# Recognition of an archaeal cofactor biosynthesis domain by a helical minibinder

An asparagine near the start of a helix marked the centre of this site, a polar side chain with a glycine-rich loop to one side and valine, isoleucine and methionine to the other. It belonged to a dinitrogenase iron-molybdenum cofactor biosynthesis domain-containing protein from the TACK group, the target of a 74-residue minibinder. All structures and effects on binding described here were computed, and should be read as plausible estimates rather than measurements.

Target sequence: MHRIAVGTEGEGGLDDVVSHRFGRAPKITIVDVDDDGKVVNVRVLDNPGASASGGAVVKAIQVLVNEGADAVVGPAFGPNAQAILEEMKVVNLTVPEGTKVREAVEAAVRELRSRS

Starting binder: SSPKERLYARVLRERHEALVPRLDEIFRGSDGKSKLPPPGMSEAEAEAQTAAVRRAVREFLRGMDEFKRRVDGQ

The binder presented two helices joined by a loop. Helix 1 lay along target Gly55, Val58 and Gln62, the loop met the backbone of target Gly78, and helix 2 ran from the central asparagine, Asn80, to target Met88. Each mutant was made from, and compared with, the current lead, meaning the best design up to that point.

## K33E

The binder bearing K33E was predicted to outperform the starting design. In the binder's loop, Lys33 had touched target Pro75 and hydrogen-bonded to the backbone of His20. Glu33 instead bonded to the backbone of target Phe22 and Gly23, rested against Phe22 and Val57, and paired its own backbone with Gly78. A carboxylate can accept hydrogen bonds from backbone amides, as a lysine side chain cannot, which probably suited this loop. The mutant became the current lead.

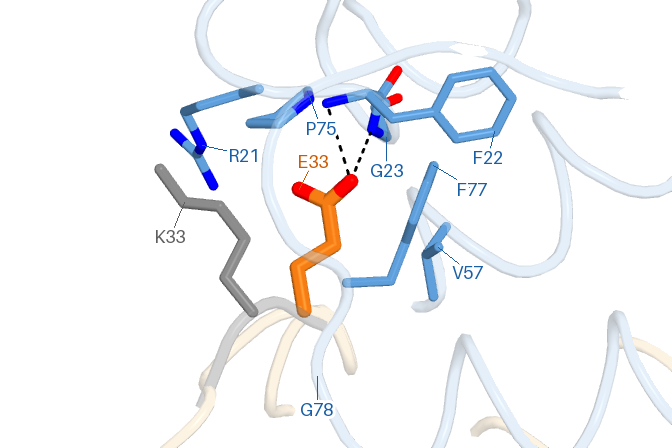
K33E near target Phe22, Gly23, Val57 and Gly78, with the old side chain in gray, the new one in orange and target residues in blue. These views use one predicted model apiece and draw its polar contacts as dashes; a bond that most other predictions lack is treated as absent in the text.

## E17D

The E17D mutant was compared with the current lead, and its predicted binding was equivalent. Glu17, on binder helix 1, had only grazed target Gln62, and the shorter aspartate made no lasting contact. There was apparently little to lose, and the edit was not kept.

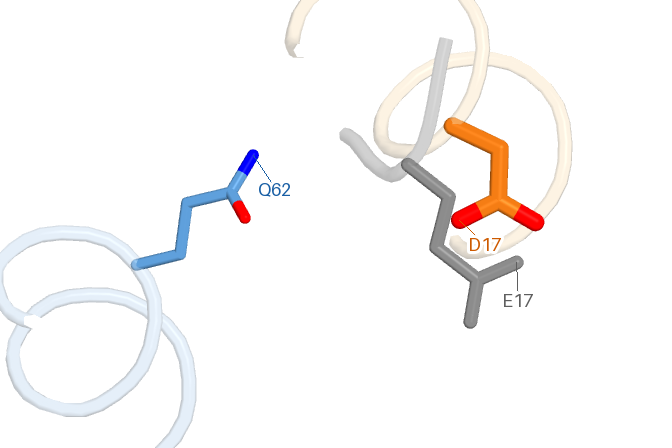
E17D beside target Gln62.

## F27M

According to the model, F27M probably enhanced recognition of the target by a large margin. Both Phe27 and Met27, on binder helix 1, lay against target Val58 and Asn80. Elsewhere, binder Thr50 gained contact with target Pro79, while binder Val20 parted from target Lys59. These contacts did not explain so large a gain, although flexible methionine may have fitted better than a rigid ring. F27M joined K33E in the current lead.

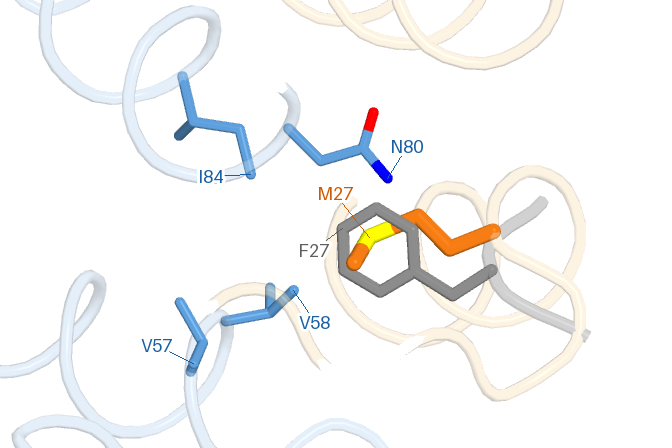
F27M among target Val57, Val58, Asn80 and Ile84.

## S30H and L61N

S30H with L61N was expected to leave the binder about as potent as the current lead. In the binder's loop, His30 gave up a marginal contact with target Asn80. On helix 2, Asn61 replaced leucine's packing against target Glu87 with a hydrogen bond to its backbone, possibly an even exchange. Neither edit was retained.

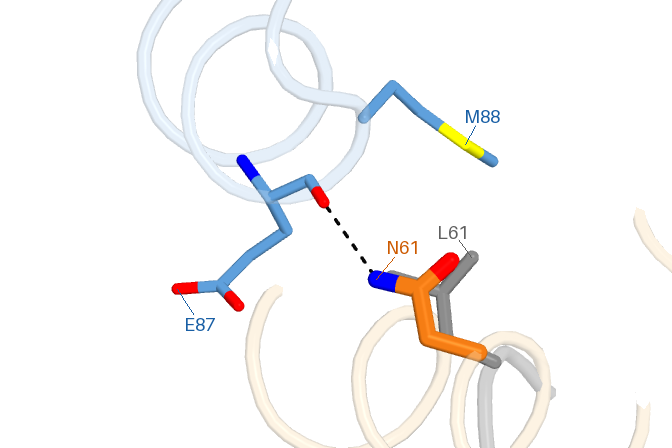
L61N beside target Glu87 and Met88.

## H16N and K35A

The binder bearing H16N and K35A performed like the current lead in the predictions. His16, on binder helix 1, had hydrogen-bonded to target Gln62; Asn16 bonded to that residue's backbone and to Asn66, and touched Val65. Binder loop position 35 stayed peripheral. Hydrogen bonds to target Gly55 and Gly78 were lost elsewhere, perhaps cancelling the gains, and the pair was set aside.

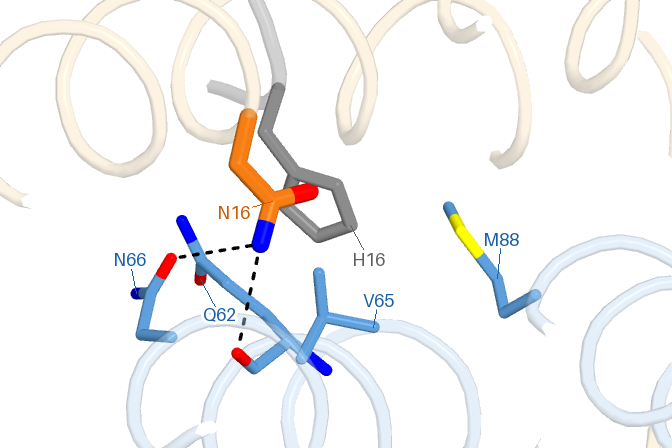
H16N near target Gln62, Val65 and Asn66.

## E33Y and L61H

Set against the current lead, the mutant with E33Y and L61H was judged equivalent in modelled binding. Binder Glu33 had by now formed a salt bridge with target Arg21. Tyr33 lacked that bridge and the bond to Gly78, but lay along the same target loop and bonded to the backbone of Gly23 and Arg24. Binder His61 bonded to the backbone of target Glu87. The pair was not kept, but it suggested that hydrogen bonding to the loop mattered more than negative charge.

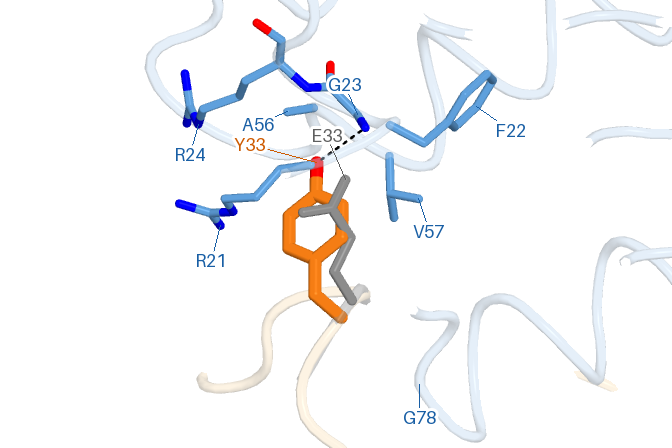
E33Y against target Arg21, Phe22, Gly23 and Arg24.

## M27Q

By the model's estimate, M27Q probably impaired recognition. Binder Gln27 gained a hydrogen bond to target Asn80 but lost methionine's contact with Val58. The binder's loop also changed partners, with Gly32 releasing target Gly78 and Asp31 engaging target Arg24 and Val57. Since glutamine resembles methionine in length and flexibility, the position appeared to need nonpolar character as well. Met27 stayed.

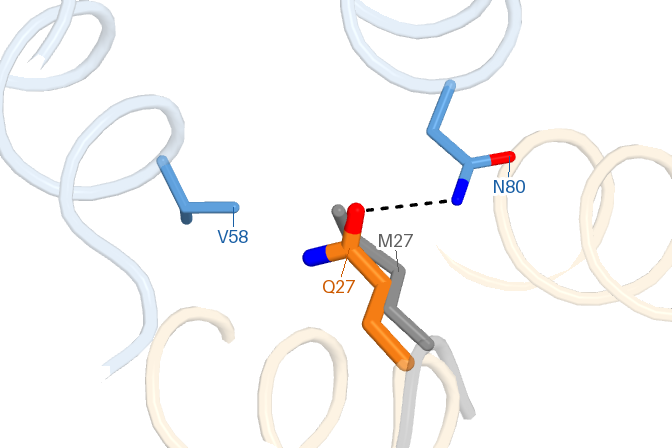
M27Q beside target Val58 and Asn80.

## F60Y

F60Y was predicted to make the binder less potent than the current lead. Either ring on binder helix 2 rested against target Met88, and binder Leu61 even gained contact with that residue, so the contacts did not account for the decline. The added hydroxyl may have been costly in nonpolar surroundings. Phe60 was retained.

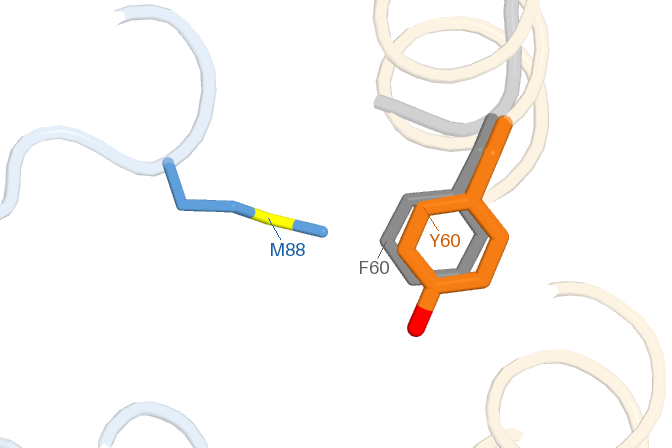
F60Y next to target Met88.

## G32M

The binder carrying G32M was computed to perform like the current lead. Met32, in the binder's loop, preserved glycine's backbone bond to target Gly78 and added contacts with Val57, Val58, Asn80 and Ala81. Neighbouring binder Glu33, however, lost its own bond to Gly78. The extra packing brought no evident benefit, and the edit was dropped.

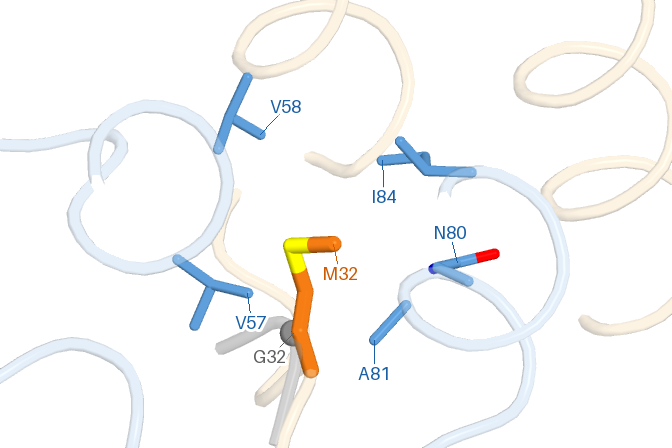
G32M among target Val57, Val58, Asn80 and Ala81.

## D31Y and E33I

The mutant combining D31Y and E33I was assessed against the current lead, and its predicted binding was worse. Both acidic residues of the binder's loop had formed salt bridges with target Arg21. Tyr31 found no stable partner, while Ile33 retained only the contact with target Val57. Losing the bridges and the bonds to the target backbone was a likely cause, though the two edits could not be separated. Neither was kept.

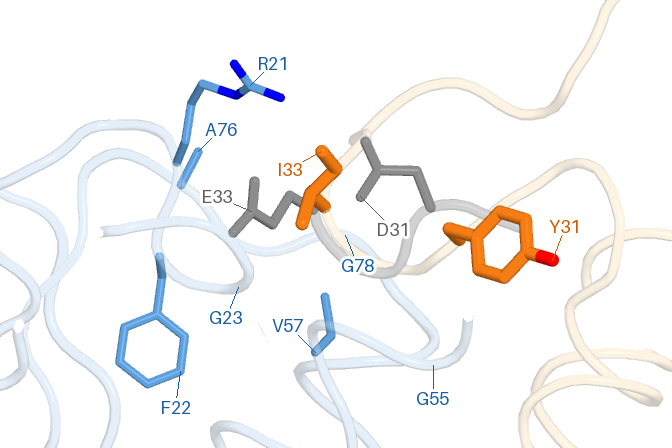
D31Y and E33I near target Arg21, Phe22, Gly23 and Val57.

## Q49H

The model indicated that Q49H probably weakened recognition. Gln49, on binder helix 2, had hydrogen-bonded to target Asn80, whereas histidine scarcely reached it, and binder Val53 lost touch with Asn80 too. The ring presumably could not place a polar atom where the flexible amide had. The current lead was unchanged.

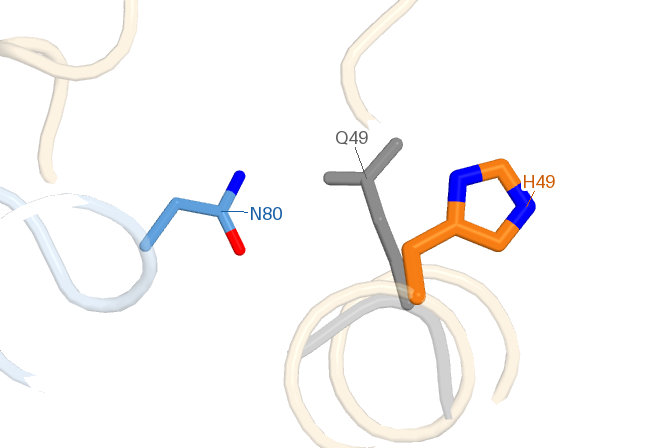
Q49H beside target Asn80.

## Q49L

Q49L was expected to render the binder less potent than the current lead. Binder Leu49 could offer no side-chain hydrogen bond and only brushed target Asn80. Binder Thr50, Val53 and Glu33 also lost contacts with target Pro79, Asn80 and Gly78, respectively. Together with Q49H, this suggested that the glutamine helped seat helix 2, and Gln49 remained.

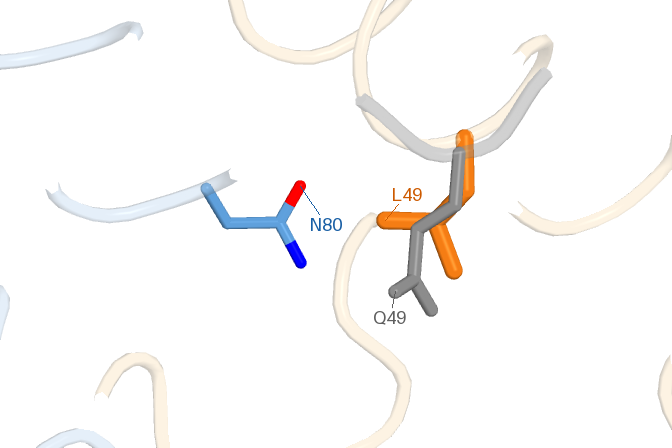
Q49L beside target Asn80.

## T50V

The binder bearing T50V matched the current lead in predicted performance. Thr50, on binder helix 2, had touched target Pro79 and hydrogen-bonded to Asn80. Valine, similar in shape, touched both without the bond, which implied that the hydroxyl was dispensable. The edit was not carried forward.

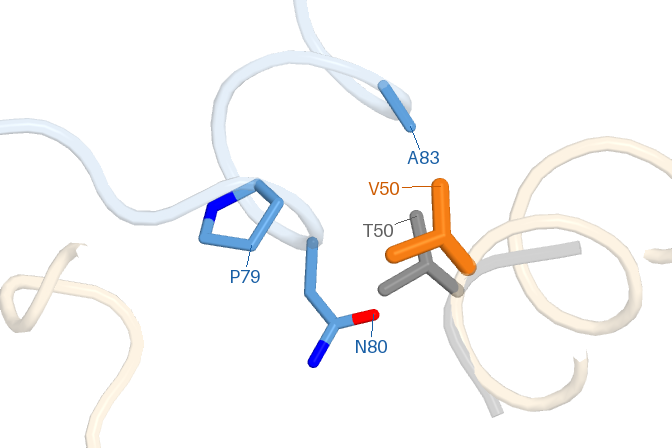
T50V near target Pro79, Asn80 and Ala83.

## V57F

When the V57F mutant was weighed against the current lead, its computed binding was equivalent. The binder's Val57, on helix 2, had met target Ile84, Glu87 and Met88. Phenylalanine kept Ile84 and Met88, but binder Leu23 and Phe60 lost their respective contacts with them. Despite new contacts farther away, the ring seemed mainly to displace its neighbours, and valine stayed.

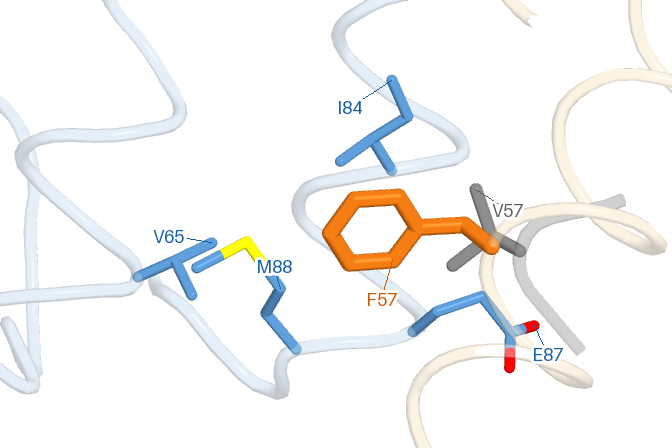
V57F among target Ile84, Glu87 and Met88.

## H16F and D24I

In the model, H16F with D24I probably enhanced recognition greatly. Both lay on binder helix 1. Phe16 gave up histidine's hydrogen bond to target Gln62 but spread across Gln62, Val65 and Met88. Ile24 exchanged aspartate's bond to the backbone of target Gly55 for packing against Gly55 and Val58. Binder Leu12, Arg13 and Leu61 also gained contacts with target Val65, Asn66 and Met88, respectively.

Burial of more nonpolar surface plausibly outweighed the lost hydrogen bonds, although neither edit could be credited alone. Both entered the current lead.

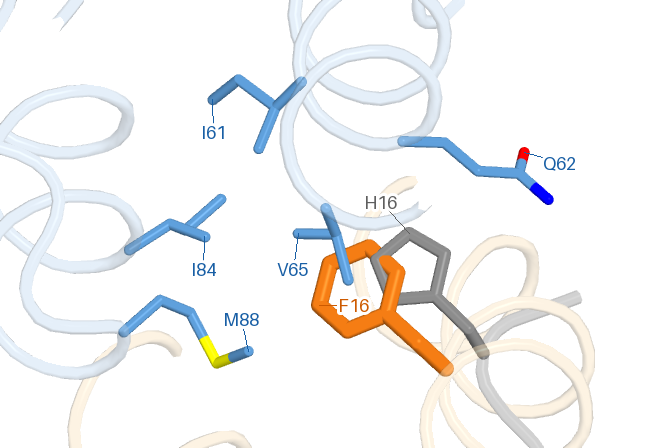
H16F among target Gln62, Val65 and Met88.

## E33K and R54Q

The binder bearing E33K and R54Q was predicted to underperform the current lead. Binder Lys33 lost glutamate's hold on the target loop and only skimmed Ala76 and Gly78. On binder helix 2, Gln54 still touched target Ala83 but lacked arginine's salt bridges to Glu86 and Glu87. The earlier K33E result implicated the lysine, while the share of R54Q remained uncertain. Neither edit was adopted.

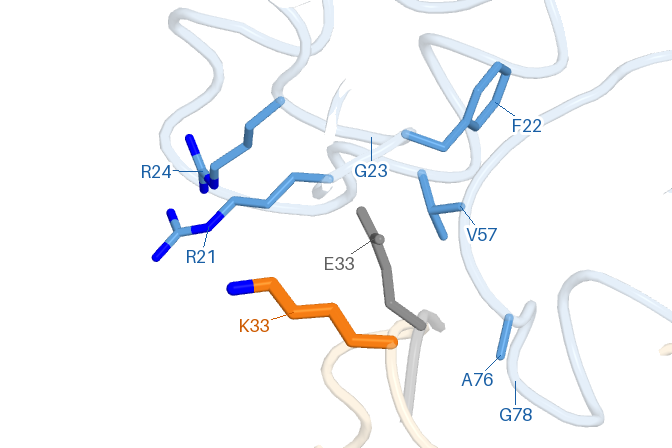
E33K near target Arg21, Phe22, Gly23, Ala76 and Gly78.

## The resulting design

The best design combined H16F, D24I, F27M and K33E. It was predicted to bind far better than the starting binder, and its interface was modelled with confidence.

Final binder: SSPKERLYARVLRERFEALVPRLIEIMRGSDGESKLPPPGMSEAEAEAQTAAVRRAVREFLRGMDEFKRRVDGQ

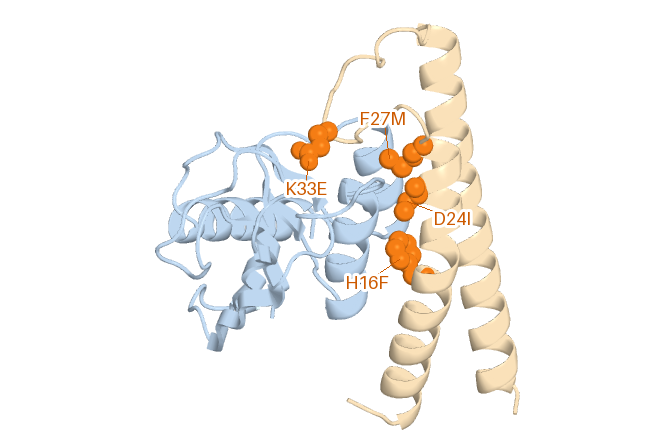
The whole final complex, with the target in pale blue, the binder in pale orange and side chains that differ from the start as orange spheres.

## What the target wanted from a binder

Along binder helix 1, the predictions favored nonpolar side chains facing target Val58, Val65 and Met88: methionine at 27, and phenylalanine at 16 together with isoleucine at 24. At loop position 33 they favored a side chain able to hydrogen-bond to the backbone around target Gly23, with glutamate serving well and tyrosine apparently tolerated. On helix 2 they favored Gln49 against target Asn80 and Phe60 against target Met88. Binder Arg54 and Arg58 complemented the target's acidic Glu86 and Glu87, though neither was tested alone.

The choices to avoid were glutamine or phenylalanine at binder position 27, lysine at 33, histidine or leucine at 49, tyrosine at 60, and the joint replacement of the loop acids at 31 and 33 with hydrophobic residues. Extra bulk at 32 or 57 was tolerated but brought no predicted gain in binding.